Designing a minibinder for a MerR family regulator

The target is a MerR family transcriptional regulator from Chloroflexota, possibly a single domain of the full protein.

Target sequence: MYLTMQEVAELTGISAYTIRFYEKSGILPRIERSESGIRRFSEADVACLRYIADFKKTGMALEDIAPLIAEISRYGCILNKYEQGEATEQSVIKRYQLLREQQQRLLEQRENLDRMLAEVGRKLERYERHFAAQSALAASGASAKESIER

The binder is a helical miniprotein of 67 residues.

Starting sequence: GADALREEFNKLSPEQQARLRDIVDAALEPDDGGPVEDFVEALVEALQFMLGPNADDFIAAVREYFS

In silico complex, binder last:
């Protein structure tokens, strides 16, 4: 159920230094602690760390990732804060605009990935045709060689 | 060197200095240290987060100091 810092660092590939930074800076929601003060990471905490890592792989700056992680966490969604009287309508609009900008950025990256996959796929098809031709030549040569040897 | 690192730190506002100090203190919360390289990368990421594109000179000073 709960994981240690060492287990989480091993699972995510994120160093303990970086995880502590994420928690202190507010990018990662506050991690529960035992009575002795030892961090107890939940599955939701690990999921947040994995999302941070995944968003970083898209080239997104942490400044832009932080509000996305807040929306994923149950404590940082701006609409929940608005319903609790802790956020303004202006802040809701600002968060919506930020989320739309990140969606557009990710859609453009997906389009780029689709184009790259198509190019690689065309190259693979050419190699597969080459291998099929080589197999057919080998089979023809093997059949001819067997006839001659008979 | 240490002088370049101090110079970059001194360019920060008092609020930025306090925030960076808090982040570094939190990162070093456990007494035992991990590899220095992991600490350096966490510090670089913290500077990028706090300062955005303005972090480049500070990051260079950090990397030089720990090289």
């Amino acid at each position: 159920m709960y994981l240690t810092m060492q287990e989480v660092a091993e699972l995510t590939g994120i160093s303990a230094y970086t995880i502590r930074f994420y928690e202190k800076s507010g990018i990662l929601p506050r991690i529960e602690r035992s009575e002795s003060g030892i961090r107890r990471f939940s599955e939701a905490d690990v999921a947040c760390l994995r999302y941070i890592a995944d968003f970083k792989k898209t080239g997104m700056a942490l400044e832009d990732i932080a509000p996305l992680i807040a929306e994923i966490s149950r404590y940082g969604c701006i609409l929940n804060k608005y319903e609790q009287g802790e956020a303004t309508e202006q802040s809701v609009i600002k968060r919506y605009q930020l989320l739309r900008e990140q969606q557009q950025r990710l859609l453009e990256q997906r389009e780029n990935l689709d184009r790259m996959l198509a190019e690689v796929g065309r190259k693979l098809e050419r190699y597969e045709r080459h291998f099929a031709a080589q197999s057919a030549l080998a089979a023809s040569g093997a059949s001819a060689k067997e006839s001659i040897e008979r | 060197g240490a002088d370049a690192l101090r110079e970059e730190f001194n360019k920060l506002s008092p609020e930025q200095q306090a925030r960076l100090r808090d982040i570094v203190d939190a990162a070093l919360e456990p007494d035992d240290g991990g590899p220095v390289e992991d600490f350096v990368e966490a510090l670089v990421e913290a500077l990028q987060f706090m300062l955005g594109p303005n972090a480049d000179d500070f990051i260079a000073a950090v990397r030089e100091y720990f090289s």

The site on the target centers on a helical stretch carrying Tyr17, Thr18, Arg20, Phe21, Tyr22, Lys24 and Ser25. Other helical residues, including Lys56, Leu62 and Glu63, and the loop residues Ser15, Ile27 and Arg39 extend it. The binder faces this surface with its second and third helices and the loop between them.

All structures and effects described here come from computational prediction, not measurement, and real binding may differ. Each mutant is compared with the parent sequence, meaning the best design up to that point.

1. A26F enlarges Ala26, which lies against the target's Lys24 from the binder's second helix. For this variant, binding to the target probably deteriorates. Phe26 still meets Lys24, and the binder's Glu29 gains a salt bridge to the target's Arg20, but binder residues 23, 27 and 28 lose their contacts with Phe21, Arg20 and Tyr17, respectively. The ring may be pushing the helix off its seat.

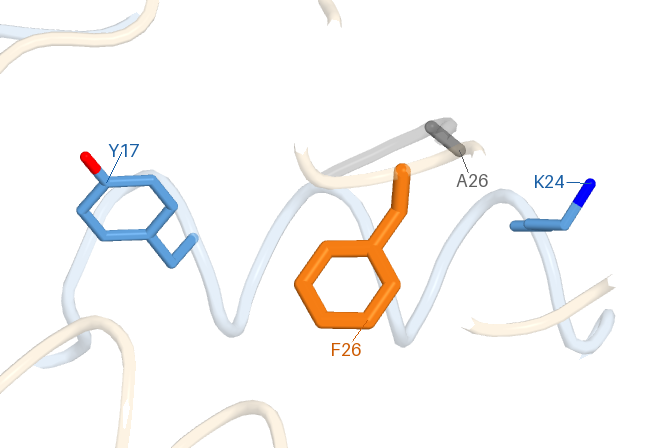
A26F near the target's Tyr17 and Lys24, with the old side chain gray, the new one orange and target residues blue. The close-ups each come from a single predicted structure, whose polar contacts are dashed; the discussion ignores those that don't recur across predictions.

2. F49K replaces Phe49, in the third helix, which nestles among the target's Phe21, Ser25, Ile27, Leu62 and Glu63. Adding F49K should make binding much weaker. The mutant has no reliably predicted bound arrangement. Although lysine could in principle pair with Glu63, a flexible, charged chain is likely a poor substitute for a ring in this largely hydrophobic patch.

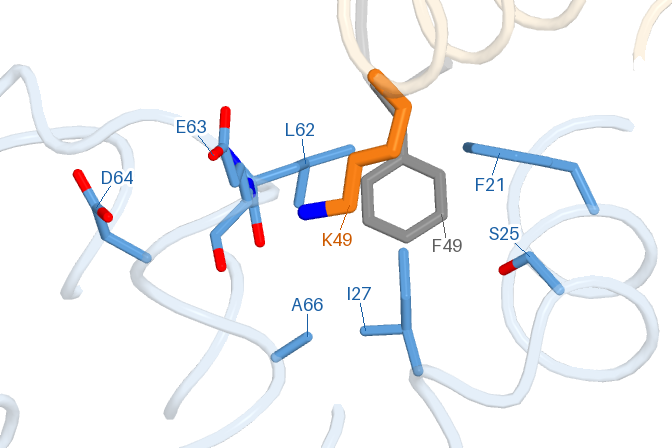
F49K overlaid on the parent's pose, with the target's Phe21, Ile27, Leu62, Glu63 and neighbors.

3. L28M changes Leu28, a second-helix residue resting on the target's Tyr17. Applied to the parent sequence, it is predicted to be binding-neutral. Met28 keeps the contact, suggesting that a similarly sized hydrophobic chain can do the same job.

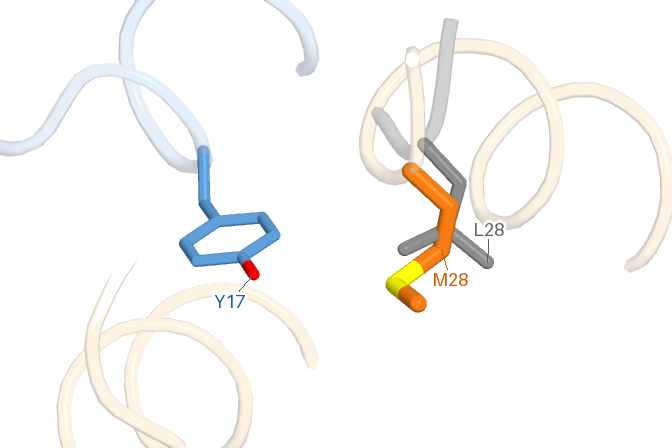
L28M beside the target's Tyr17.

4. F39D puts an acid in place of Phe39, which meets the target's Tyr17 from the third helix. In this mutant, predicted target binding is greatly diminished. The model cannot place the binder with any certainty. Aspartate probably removes useful nonpolar surface and brings a charge that is costly to shield from water.

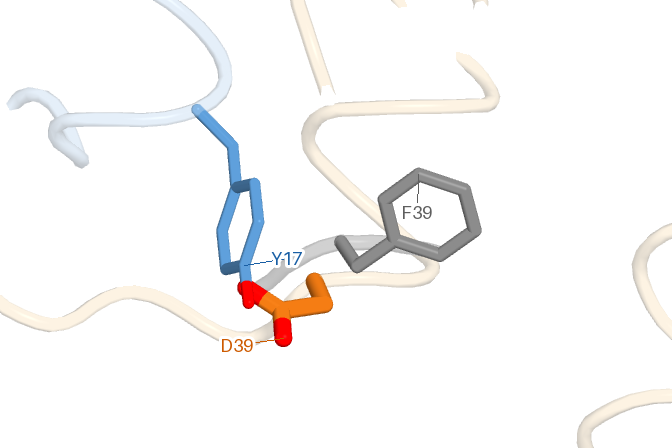
F39D overlaid on the parent's pose, next to the target's Tyr17.

5. L28F offers an aromatic ring where the binder's Leu28 touches the target's Tyr17. Binding probably persists unchanged. Phe28 holds that contact, while the binder's Glu29 and Asp32 come to rest against the target's Arg20. Position 28 seems to accept several hydrophobic shapes, and the extra contacts bring no clear benefit.

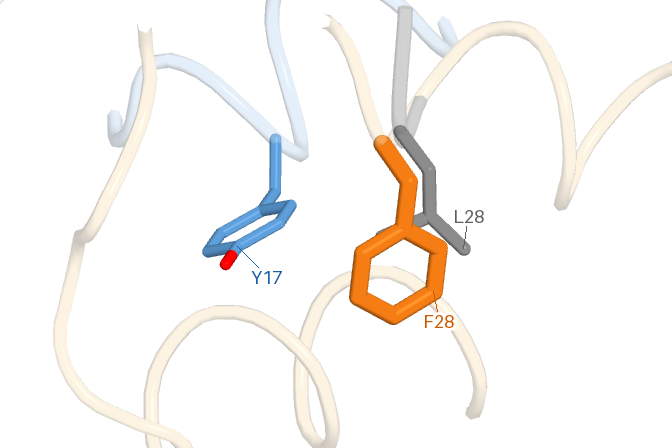
L28F beside the target's Tyr17.

6. P30T alters Pro30, a binder loop residue that leans on the target's Arg20. The mutation should leave binding about the same. Thr30 only grazes Arg20, so neither the close contact nor proline's rigidity appears essential.

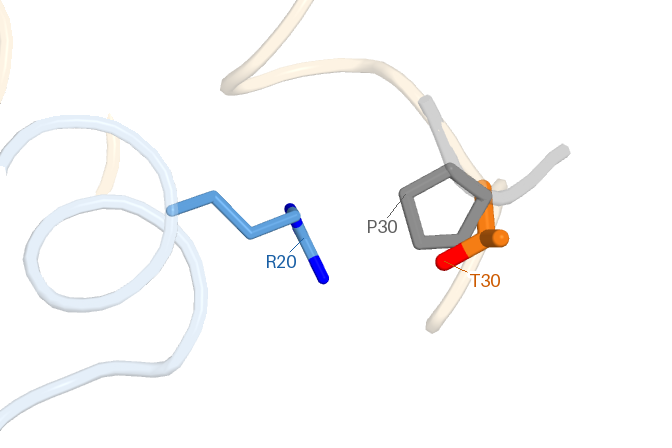
P30T near the target's Arg20.

7. F49Y adds a hydroxyl to the binder ring that sits among the target's Phe21, Ser25, Ile27, Leu62 and Glu63. In the prediction, this favors binding, and the mutant becomes the parent sequence. Tyr49 touches the same residues, so the contacts alone do not explain the gain. One possibility is that the ring preserves the packing while the hydroxyl suits the patch's polar edge.

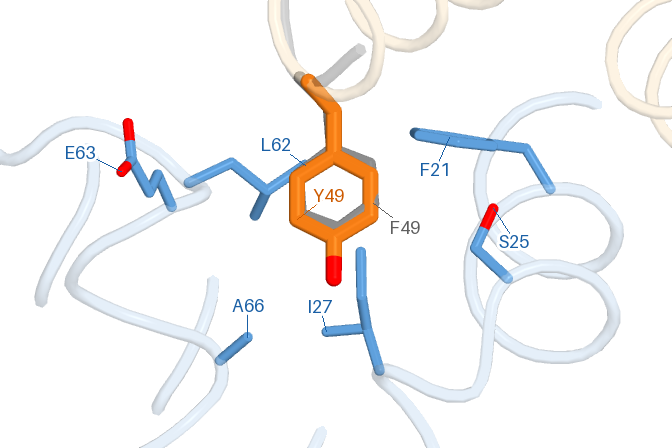
F49Y among the target's Phe21, Ser25, Ile27, Leu62, Glu63 and Ala66.

8. E45F replaces Glu45 in the third helix. This glutamate lies against the target's Phe21, Tyr22 and Leu62, hydrogen-bonds to Tyr22 and forms a salt bridge with Lys56. Expected binding is sharply diminished, and no dependable complex emerges. Phenylalanine might seem suited to the hydrophobic neighbors, but it can make neither polar interaction and may also be too bulky.

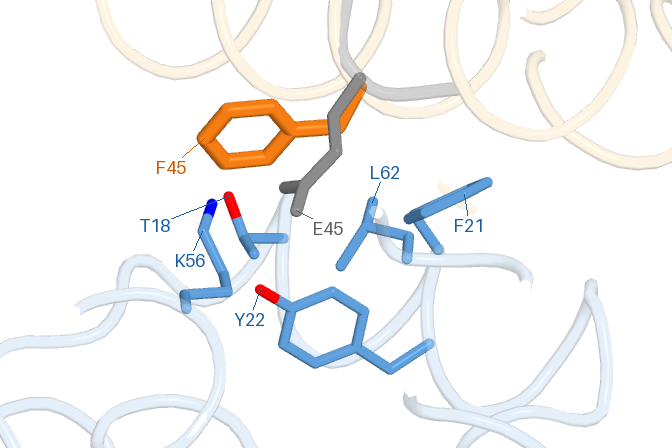
E45F with the target's Thr18, Phe21, Tyr22, Lys56 and Leu62.

9. A46W places tryptophan at Ala46, where the third helix meets the target's Phe21. Binding probably deteriorates severely. Trp46 still touches Phe21, and the binder's Ile23 picks up the target's Lys24 and Ser25. However, the binder's Asp22, Leu28 and Glu45 part from Lys24, Tyr17 and Phe21, respectively. This reshuffling suggests a large ring wedged into a space suited to a methyl group.

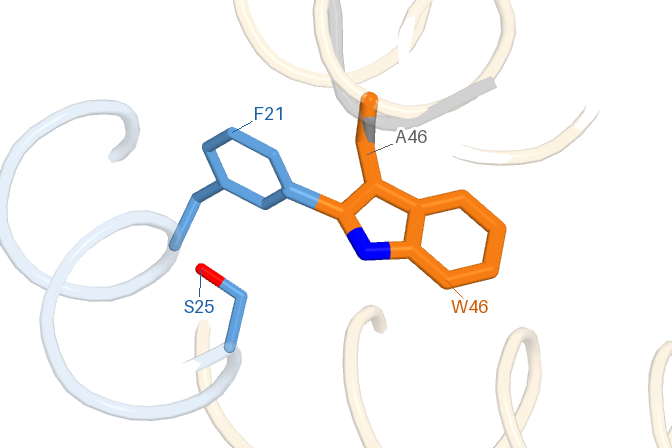
A46W near the target's Phe21 and Ser25.

10. I23S shortens Ile23, which contacts the target's Phe21 from the second helix. Adding it should make binding weaker. Ser23 remains against Phe21, but the binder's Glu45 loses touch with that ring. A small polar residue probably covers Phe21 less well and loosens the surrounding packing.

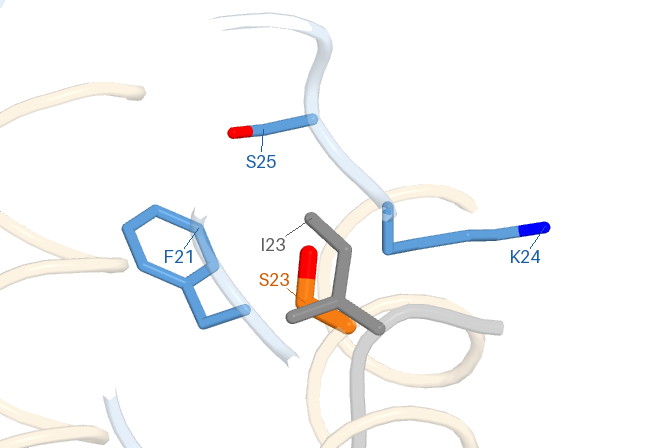
I23S with the target's Phe21, Lys24 and Ser25.

11. G34Y gives a side chain to Gly34, a loop residue whose backbone hydrogen-bonds to the target's Tyr17. Applied to the parent sequence, it is predicted to disfavor binding. Tyr34 lies against the target's Ala16 and Tyr17, and the binder's Glu29 gains salt bridges to the target's Arg33 and Arg39. Yet the backbone hydrogen bond disappears, as does the contact between the binder's Leu28 and Tyr17. The loop may need glycine's conformational freedom to present its backbone.

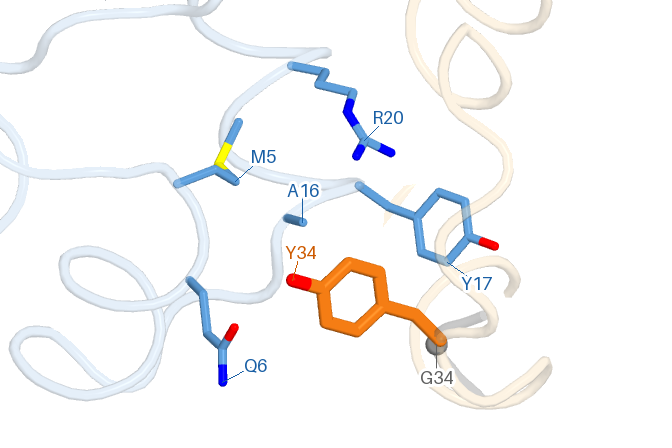
G34Y near the target's Ala16, Tyr17, Arg20 and neighbors.

12. E45V substitutes a short, branched side chain for the binder glutamate that bonds to the target's Tyr22 and Lys56. Modelled target binding is strongly diminished. Val45 touches only Phe21, and the binder's Tyr49 slips away from the target's Ser25. With both a large and a small hydrophobic residue faring badly here, the carboxylate and its reach are probably what matter.

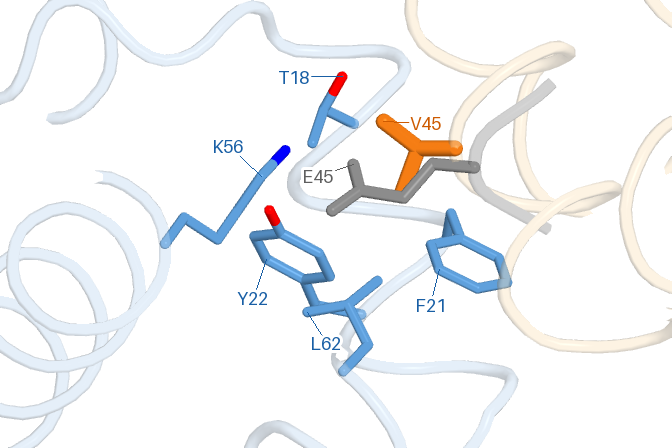
E45V with the target's Thr18, Phe21, Tyr22, Lys56 and Leu62.

13. Y49H puts a smaller, more polar ring in place of the binder's Tyr49, which spans the target patch from Phe21 to Glu63. Binding probably deteriorates a great deal. His49 keeps Phe21, Leu62 and Glu63 but misses Ser25 and Ile27. The binder's Asp22 also leaves the target's Lys24, and Glu29's added salt bridges to Arg33 and Arg39 do not compensate. Filling this patch seems to take a larger, more hydrophobic ring.

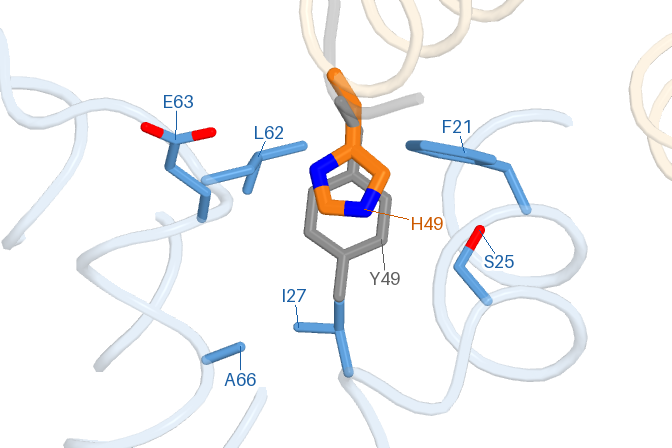
Y49H among the target's Phe21, Ser25, Ile27, Leu62, Glu63 and Ala66.

14. F39W enlarges the binder's Phe39, next to the target's Tyr17. This should make binding far weaker. Trp39 still touches Tyr17 and no other contact changes, leaving the result without an evident cause. The larger ring may fit poorly among its binder neighbors.

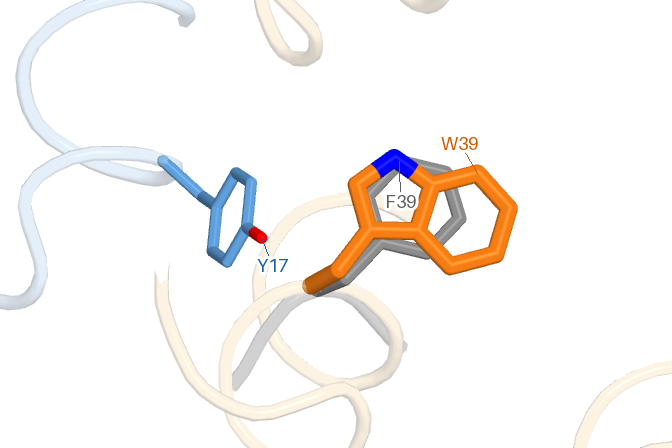
F39W beside the target's Tyr17.

15. A27M lengthens Ala27, a second-helix residue whose backbone hydrogen-bonds to the target's Arg20. The mutation is expected to favor binding, and it joins F49Y in the parent sequence. Met27 retains the hydrogen bond and reaches both Tyr17 and Phe21 on the target, although the binder's Asp22 loses Lys24. The flexible, nonpolar chain probably fills space by the two rings that alanine leaves empty.

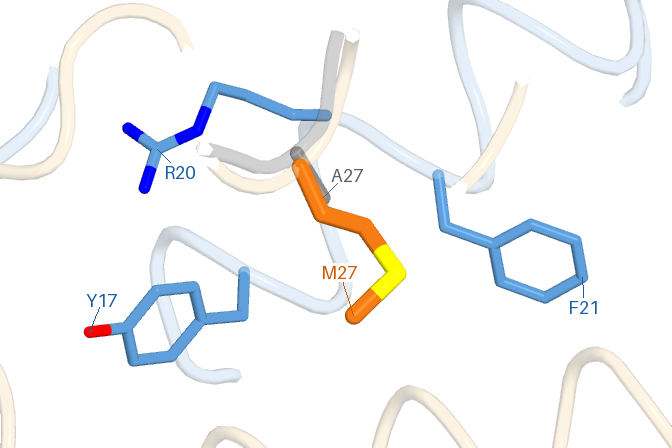
A27M with the target's Tyr17, Arg20 and Phe21.

16. F39Q exchanges the binder ring lying against the target's Tyr17 for a neutral amide. Predicted target binding is diminished. Gln39 touches Tyr17 and hydrogen-bonds to it, and the binder's Glu29 gains salt bridges to Arg33 and Arg39. Meanwhile, Tyr17 loses its contact with the binder's Met27 and its hydrogen bond to Asp31. Taken with the aspartate and tryptophan mutants, this suggests that position 39 depends on both phenylalanine's nonpolar surface and its particular shape.

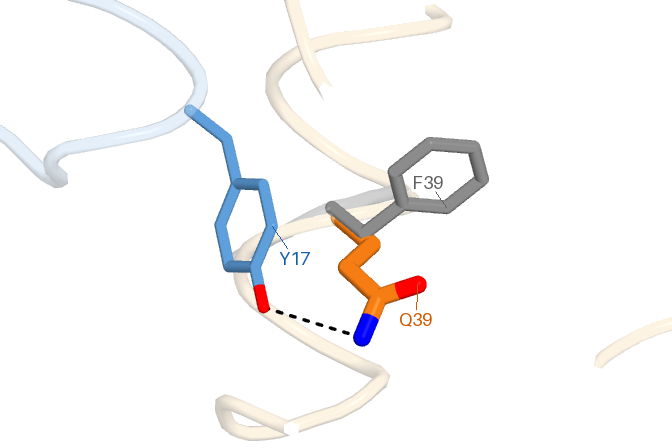
F39Q beside the target's Tyr17.

17. F58M changes Phe58, in the binder's fourth helix, which has no persistent contact with the target. Binding probably stays as it is. Met58 makes no lasting contact either, and the fold apparently tolerates this hydrophobic exchange.

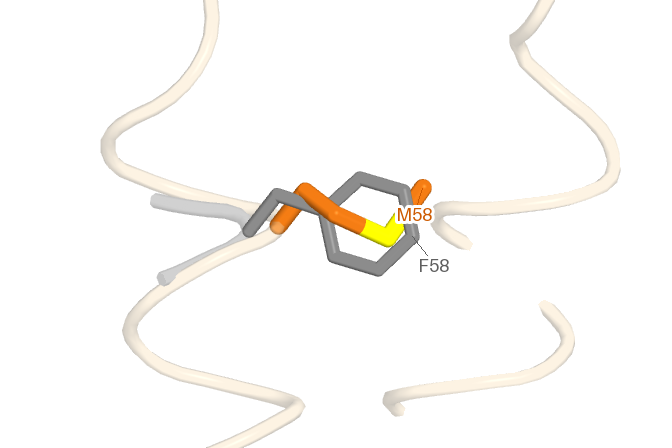
F58M, with no target residue close enough to be drawn.

18. A46W again replaces the alanine facing the target's Phe21, this time in a binder carrying Met27. It should make binding much weaker. Trp46 touches Phe21 and the binder's Ile23 gains the target's Lys24, but Tyr49 loses Phe21 and Asp31 loses its hydrogen bond to Tyr17. A large penalty in both backgrounds supports the idea that space here is tight.

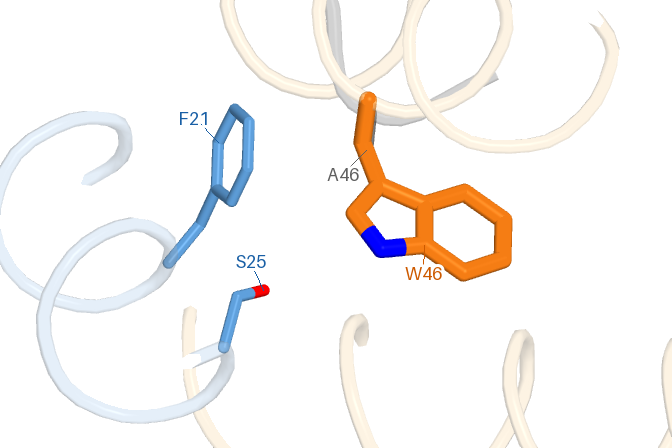
A46W near the target's Phe21 and Ser25.

The best design overall carries F49Y and A27M. It is predicted to bind far better than the starting design, with a confidently modelled interface.

Final sequence: GADALREEFNKLSPEQQARLRDIVDAMLEPDDGGPVEDFVEALVEALQYMLGPNADDFIAAVREYFS

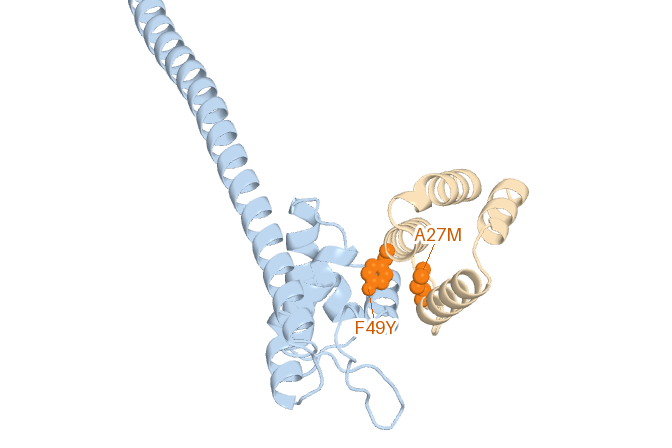
The final complex, with the target pale blue, the binder pale orange and the side chains that differ from the start as orange spheres.

The predictions favor a binder that closely surrounds the target's Tyr17 and Phe21. On the binder, that means phenylalanine at 39 against Tyr17, a hydrophobic residue such as isoleucine at 23 against Phe21, and methionine at 27 reaching both. Position 49 prefers tyrosine, ahead of phenylalanine, in the patch formed by Phe21, Ile27, Leu62 and Glu63. Polar anchors complete the interface, with Glu45 bonding to the target's Tyr22 and Lys56, and the backbone of Gly34 to Tyr17. In the final model, the binder's Asp31 also hydrogen-bonds to Tyr17 and Asp32 pairs with Arg20, though neither is tested by mutation.

Binder positions 28, 30 and 58 tolerate the substitutions tried. The predictions argue against bulky rings at 26, 34 and 46, hydrophobic replacements for Glu45, serine at 23, lysine or histidine at 49, and polar or oversized residues at 39. Extra salt bridges at the rim do not appear to make up for disturbing the fit around the target's Tyr17 and Phe21.